Student: What is the target?

Tutor: It is a Bacillaceae toxin of the PemK/MazF family, from a type II toxin-antitoxin system. The site runs along its C-terminal helical region and takes in nearby loops.

Student: Here is the target sequence: MSHLEFRQGDIIWFNFPEEDPKPQYTIRGLHPALLLHDYTLPNQTVVLAPLTSLYDKDGNKKELKSYHLPLYKKDYPSLSNDSYVKLDQIMTFSRNKIGSYICSLNEVDKASLHIKLIESLQMQDTIKEIVFKQIEKTVQELIEKYVEDVITKEL

And here is the starting design, a minibinder with two helices: KKKKKKKKKKKKKIKKKIKKKLLEWLKTKQFKLIDDLQAKYDKIQNSDLDSPTKKKLLEELFDTFDKKMQKNFKKAEDKIKELIKEELS

Predicted complex (target, then binder):
Amino acid sequence: MSHLEFRQGDIIWFNFPEEDPKPQYTIRGLHPALLLHDYTLPNQTVVLAPLTSLYDKDGNKKELKSYHLPLYKKDYPSLSNDSYVKLDQIMTFSRNKIGSYICSLNEVDKASLHIKLIESLQMQDTIKEIVFKQIEKTVQELIEKYVEDVITKEL
Amino acid sequence: KKKKKKKKKKKKKIKKKIKKKLLEWLKTKQFKLIDDLQAKYDKIQNSDLDSPTKKKLLEELFDTFDKKMQKNFKKAEDKIKELIKEELS
Repeated sequence: MSHLEFRQGDIIWFNFPEEDPKPQYTIRGLHPALLLHDYTLPNQTVVLAPLTSLYDKDGNKKELKSYHLPLYKKDYPSLSNDSYVKLDQIMTFSRNKIGSYICSLNEVDKASLHIKLIESLQMQDTIKEIVFKQIEKTVQELIEKYVEDVITKEL
Repeated sequence: KKKKKKKKKKKKKIKKKIKKKLLEWLKTKQFKLIDDLQAKYDKIQNSDLDSPTKKKLLEELFDTFDKKMQKNFKKAEDKIKELIKEELS
């Protein structure tokens, strides 16, 4: 993997900015984050969602919401612990805060990410519109291949 | 010239009718697969199954979805041949 390029599904260390005044519950400093798009220079910003521990202070497993993407250390040994991505906290930041690469989502979790984003952003109709355009293209190609010849010969 | 224009108009009508029928047929097939994918994904994700089992079932779900989508596009070739026979009979 190129060290100057990042892809959708890469998990990176990201240096979250400190805000003033200091909100009690915001993520700050170096923290794992999931990159939500392909990134190459000269882009100045990145769009990402943070990771957090699957377990609370008492060691109890947190109740996950539909917009959480669980990532287990068994599948991602480079993570410090079992975690989940907060897909309700998609944020845009400066590229200057990108730290080092941690790991990348496997294909199953990347597909899960896409399904959860479609649901969270309410893009189901848009996905169907994209598929319908593919249908239109295929149908037009089949019309040209099969109907034009037959109509020319029969008429 | 009037005869040539009448043939061109008939050809356009037949082509439009076949196109409309094929679009609707394929739309129905592919949109059902999309709706089914979401429902099946939710069922697996919300289950009590362990993580390795969920991962395997999701891999199978995504592979099956892709294969069925591709199969329907391939079947569209057979379907257009059927529609041509119906319109020219």

How are its variants judged?

Tutor: Structures and outcomes alike are computed, not measured, so each change in binding reflects how a prediction rates that variant's interface.

Student: The first round is K to R at position 19, in the binder's first helix. How does it affect recognition of the target?

Tutor: K19 hydrogen-bonds to the target's Q140 and rests against I143. Predicted recognition looks essentially the same, so the start stands. Arginine keeps I143 but drops the hydrogen bond, which suggests that bond matters little.

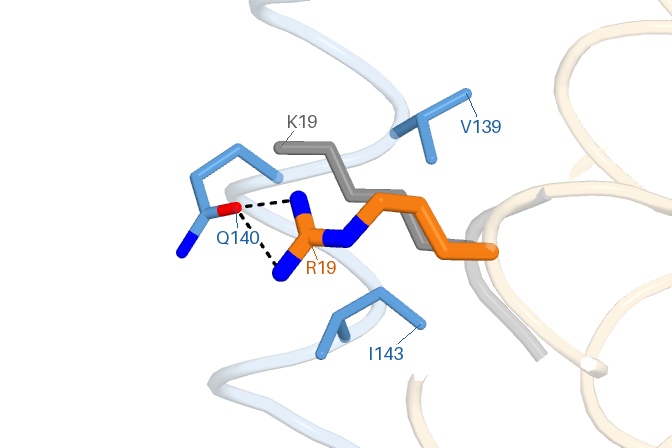
K to R at binder position 19 near target V139, Q140 and I143, with the old side chain gray, the new one orange and target residues blue. These views use one predicted model apiece and draw its polar contacts as dashes; the text goes by what most predictions agree on, which may be fewer bonds.

Student: Gain, loss or no change from E to R at position 77, in the second helix?

Tutor: E77 touches the target's L142, hydrogen-bonds to Y146 and forms a salt bridge with K145. No change is predicted. Arginine only grazes L142 and Y146, so those polar links appear dispensable.

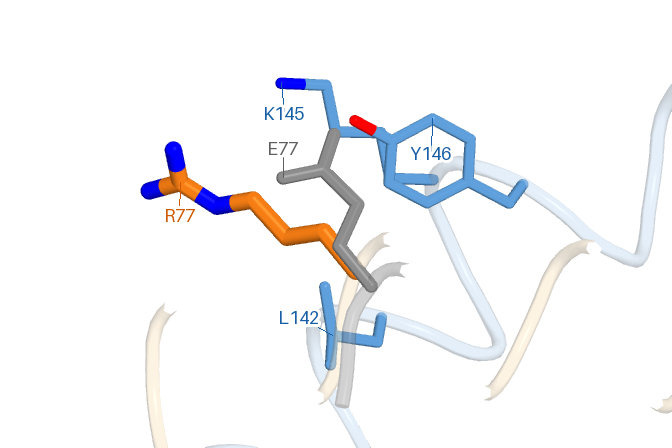
E to R at position 77, with target L142, K145 and Y146.

Student: Where does K to R at position 11, with I to S at position 34, land relative to the best design so far?

Tutor: In the first helix, K11 lies against the target's I151 and L155, and I34 against K128 and V131. The pair is predicted to land below it. R11 keeps both partners while S34 has no lasting contact, so lost hydrophobic packing at 34 is the likelier cause, though neither mutation is tried alone.

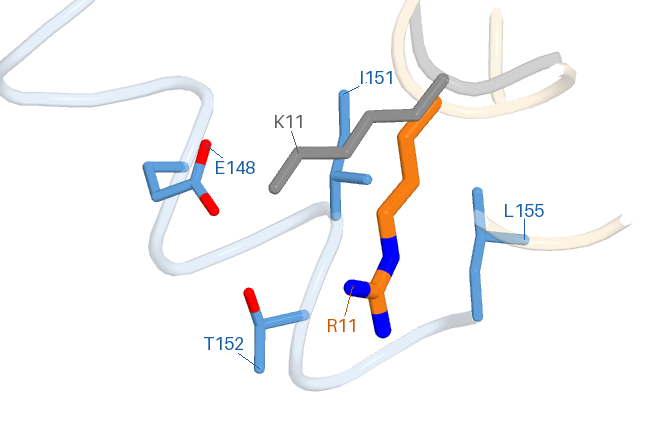
K to R at position 11, with target E148, I151, T152 and L155.

Student: What does K to R at position 10 do for recognition?

Tutor: K10 has no lasting contact with the target. Modelled recognition is about the same. Arginine merely brushes the target's L155, probably too peripheral a touch to matter.

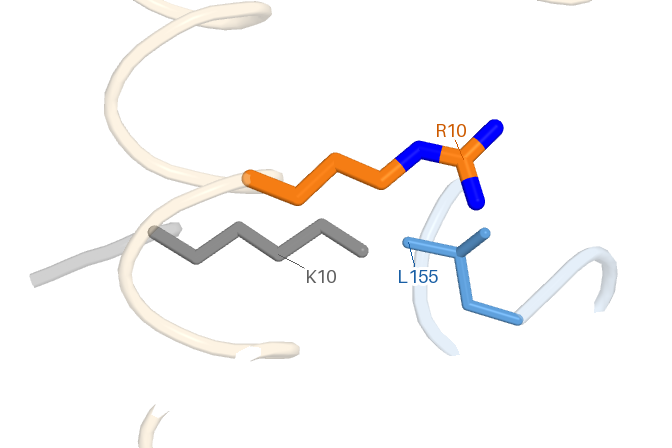
K to R at position 10, with target L155.

Student: Is K to W at position 81 a gain, a loss or neither?

Tutor: K81, in the second helix, leans on the target's Y146. The prediction is neither. Tryptophan also reaches V150, but the binder's K55 and E77 lose salt bridges, perhaps offsetting that. The start remains the best design so far.

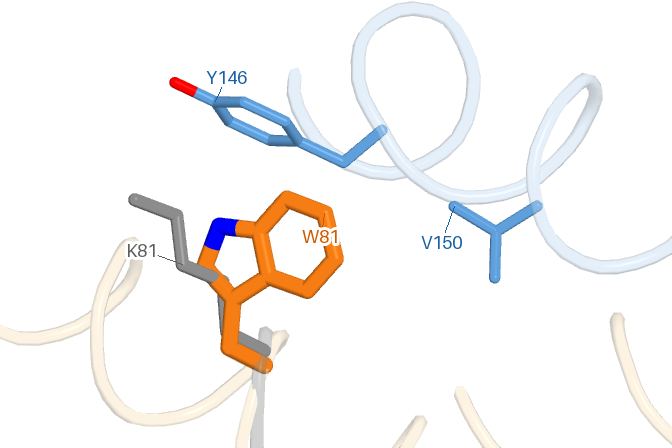
K to W at position 81, with target Y146 and V150.

Student: Where do Y to N at position 41 and L to M at position 88 put the design?

Tutor: Y41, late in the first helix, contacts the target's S112, I115 and K116, while L88, ending the second, contacts E154. The predictions put it above the start, and both mutations carry forward. N41 hydrogen-bonds to the side chain and backbone of S112, M88 adds V150, and the binder's D42 gains a salt bridge with K116. A smaller polar residue may let the helix settle more snugly, but the credit cannot be divided.

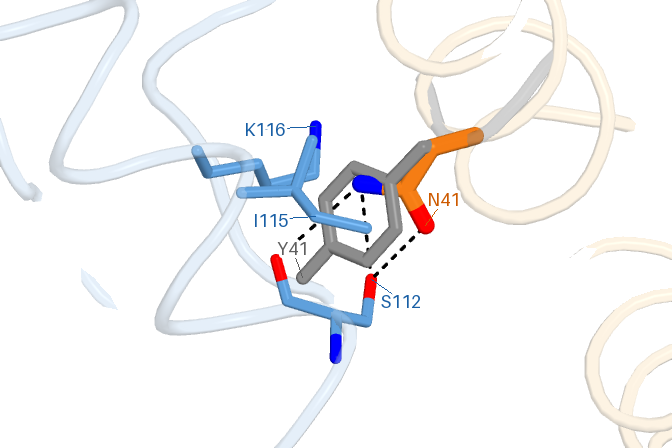
Y to N at position 41, the old binder laid onto the new pose, with target S112, I115 and K116.

Student: How does recognition respond to S to Y at position 51 with L to W at position 58?

Tutor: Both are early in the second helix. S51 now hydrogen-bonds to the target's D75, and L58 sits against V108. Predicted recognition suffers badly. Y51 trades D75 for N106 and V108, W58 adds A111, and the binder's N41 loses its bond to the S112 backbone. The added bulk may disturb the fit.

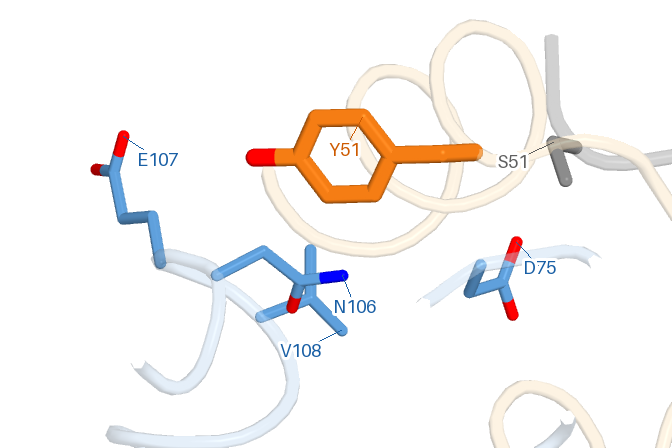
S to Y at position 51, the old binder laid onto the new pose, with target D75, N106, E107 and V108.

Student: Gain or loss from L to F at position 23 with S to D at position 51?

Tutor: L23, midway along the first helix, meets the target's F132, I135, E136 and V139, and S51 bonds to D75. A large loss is predicted. F23 keeps the same partners, but D51 leaves D75 and only skims P70, while the binder's N41 loses its bonds to S112. Repulsion between the aspartates is plausible, though F23 may contribute.

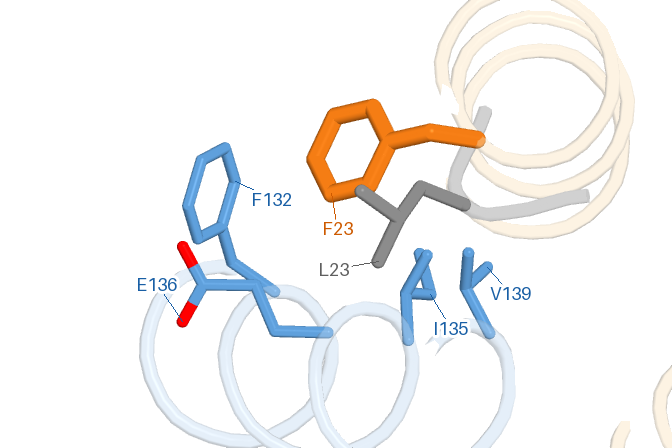
L to F at position 23, with target F132, I135, E136 and V139.

Student: Where does K to N at position 15, with K to Y at position 54, land?

Tutor: K15 lies along the target's I143 and V147 and forms a salt bridge with E148, while K54 hydrogen-bonds to Y72. It is computed to fall below the best design so far. Y54 still touches Y72 and bonds to D109, but N15 retains only I143, and neighbouring first-helix contacts fade. Lysine's lost reach and charge at 15 may be responsible, though the pairing leaves that open.

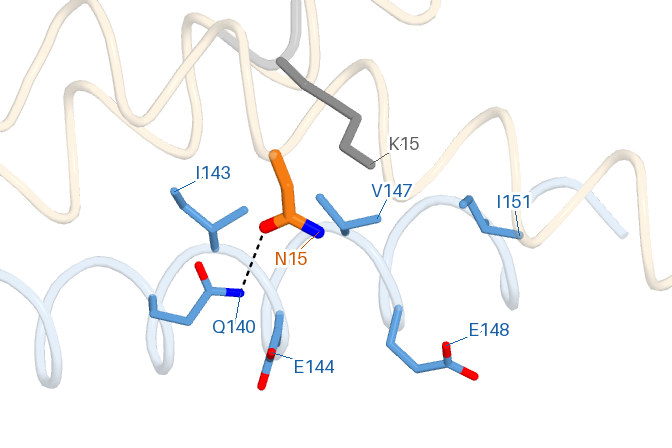
K to N at position 15, with target Q140, I143, E144, V147, E148 and I151.

Student: How is recognition affected by S to N at position 51 alone?

Tutor: Serine there bonds to the target's D75. Modelled recognition suffers greatly. Asparagine keeps that bond, so the bond alone is not enough. The binder's N41 loses the S112 backbone and its Q45 loses D109, suggesting that even modest extra bulk shifts this region.

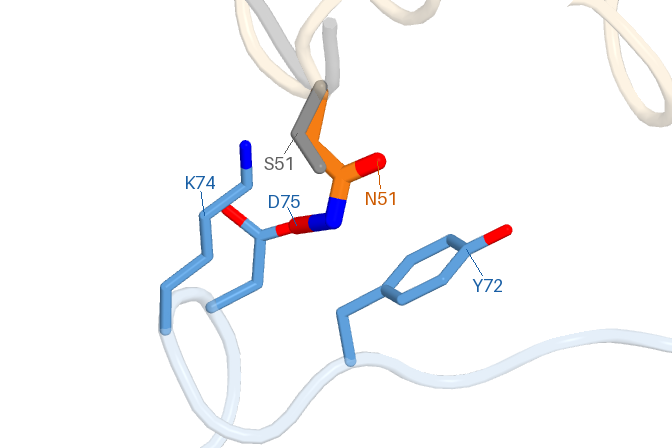
S to N at position 51, with target Y72, K74 and D75.

Student: Any gain or loss from K to Y at position 11?

Tutor: K11 touches the target's I151 and L155. No real change is expected. Tyrosine keeps I151 and swaps L155 for E154 as nearby contacts reshuffle, so this end seems tolerant.

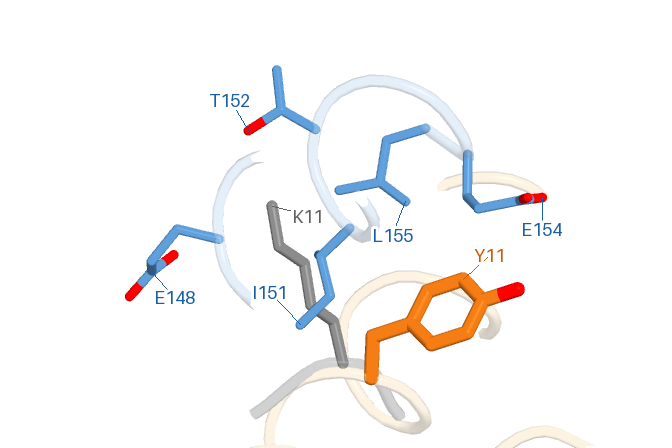
K to Y at position 11, with target E148, I151, T152, E154 and L155.

Student: Where does K to E at position 8, with N to F at position 41, stand?

Tutor: K8 makes no consistent contact, while N41 bonds to the target's S112 and touches I115. The prediction is far below the best design so far. E8 stays out of contact, and F41 touches I115 and K116 but cannot hydrogen-bond through its side chain. That points to a preference for asparagine over a ring, although the charge reversal at 8 is not ruled out.

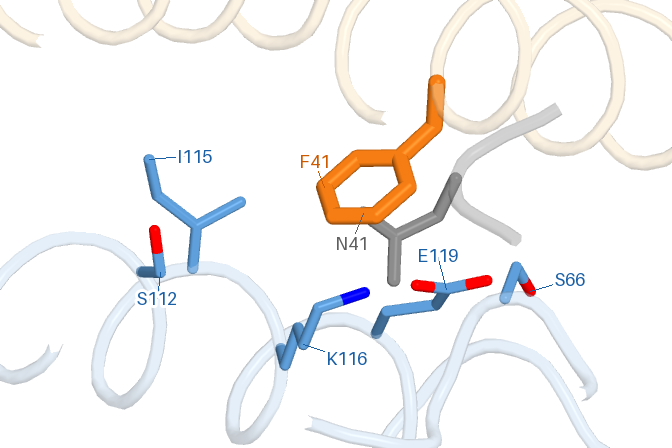
N to F at position 41, with target S66, S112, I115, K116 and E119.

Student: What happens to recognition with D to Y at position 35 and I to E at position 84?

Tutor: D35 forms a salt bridge with the target's K128, and I84 nestles against Y146, V147 and V150. Predicted recognition drops sharply. Y35 replaces the bridge with a hydrogen bond and packing. E84 keeps its neighbours and bonds to the V147 backbone, but puts a charge on a hydrophobic patch. Either could be costly.

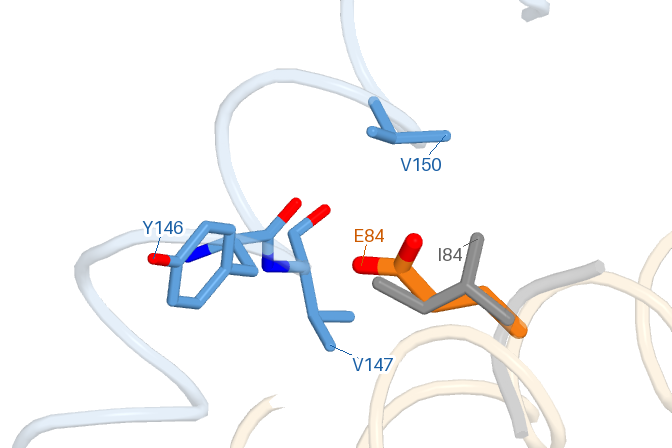
I to E at position 84, with target Y146, V147 and V150.

Student: Gain, loss or no change from F to M at position 73?

Tutor: F73, in the second helix, covers the target's Q134, I135 and T138. No change is predicted. Methionine keeps only T138, so the ring appears unnecessary.

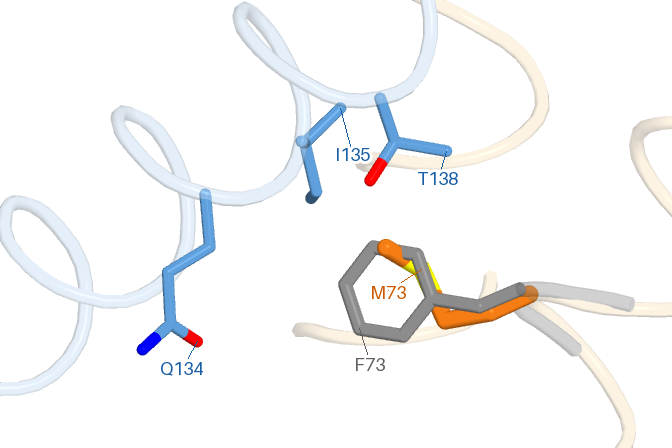
F to M at position 73, with target Q134, I135 and T138.

Student: Where does Q to F at position 38 land?

Tutor: Q38, in the first helix, touches the target's I115. The variant is predicted to land above the best design so far and takes its place. Phenylalanine keeps I115 and adds I118, E119 and Q124. The ring probably covers hydrophobic surface that glutamine leaves open.

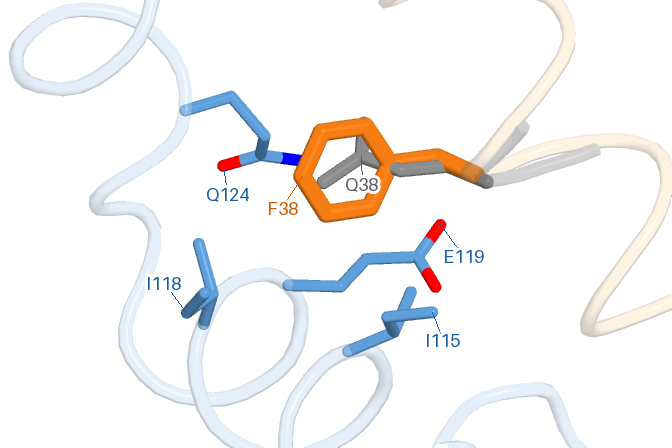
Q to F at position 38, with target I115, I118, E119 and Q124.

Student: And recognition after L to Q at position 58?

Tutor: L58 rests on the target's V108. Computed recognition suffers severely. Glutamine only brushes V108, A111 and S112, and the binder's N41 again loses the S112 backbone. Together with the tryptophan pairing, this suggests a need for a medium-sized hydrophobic residue.

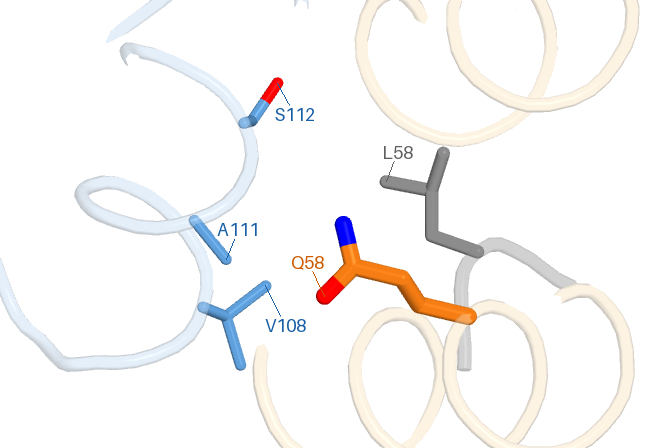
L to Q at position 58, with target V108, A111 and S112.

Student: Gain or loss from S to N at position 51, now that F38 is present?

Tutor: S51 still bonds to the target's D75. A large loss is predicted. Asparagine keeps that bond and touches Y72, yet the binder's N41 once more loses the S112 backbone. F38 does not seem to make room for a larger residue here.

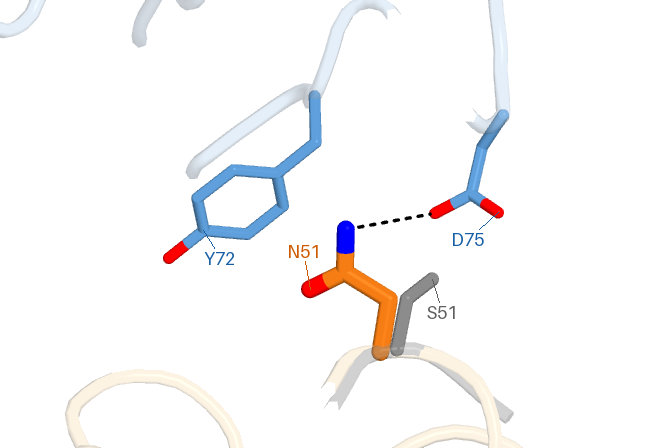
S to N at position 51 in the design carrying F38, with target Y72 and D75.

Student: Which design is best overall?

Tutor: The one with Q to F at position 38, Y to N at position 41 and L to M at position 88. Its predicted interface is confident and rates far above the start.

Its sequence is: KKKKKKKKKKKKKIKKKIKKKLLEWLKTKQFKLIDDLFAKNDKIQNSDLDSPTKKKLLEELFDTFDKKMQKNFKKAEDKIKELIKEEMS

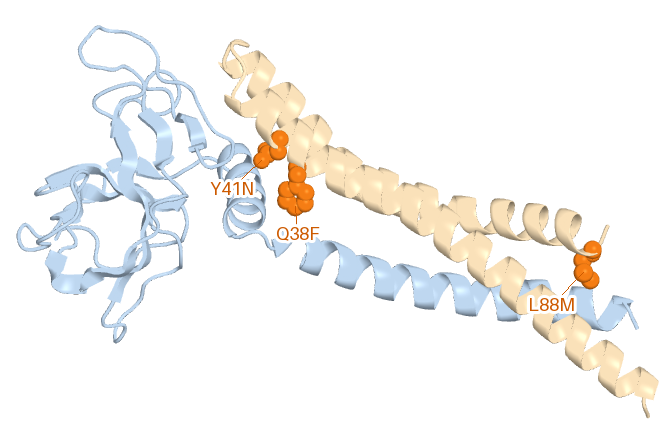
The whole final complex, target pale blue and binder pale orange, with side chains that differ from the start as orange spheres.

Student: So what does this target want from a binder?

Tutor: The predictions favor a long hydrophobic face, with binder residues such as L22, L23, I34, I80 and I84 along the target's stretch from V131 to V150. The clearest single-mutation evidence favors an aromatic ring at binder position 38 against the target's I115 and I118, a small serine at 51 beside D75, and leucine at 58 on V108.

Paired mutations suggest, less firmly, asparagine at 41 bonding to the target's S112, methionine at 88 near V150, lysine at 15 facing E148 and aspartate at 35 facing K128. Binder positions 10, 11, 19, 73, 77 and 81 tolerate the substitutions tried singly, without predicted gain.

The predictions argue against anything bulkier than serine at 51 or a polar residue at 58, and probably against a ring at 41, a small polar residue at 34 or a charge at 84.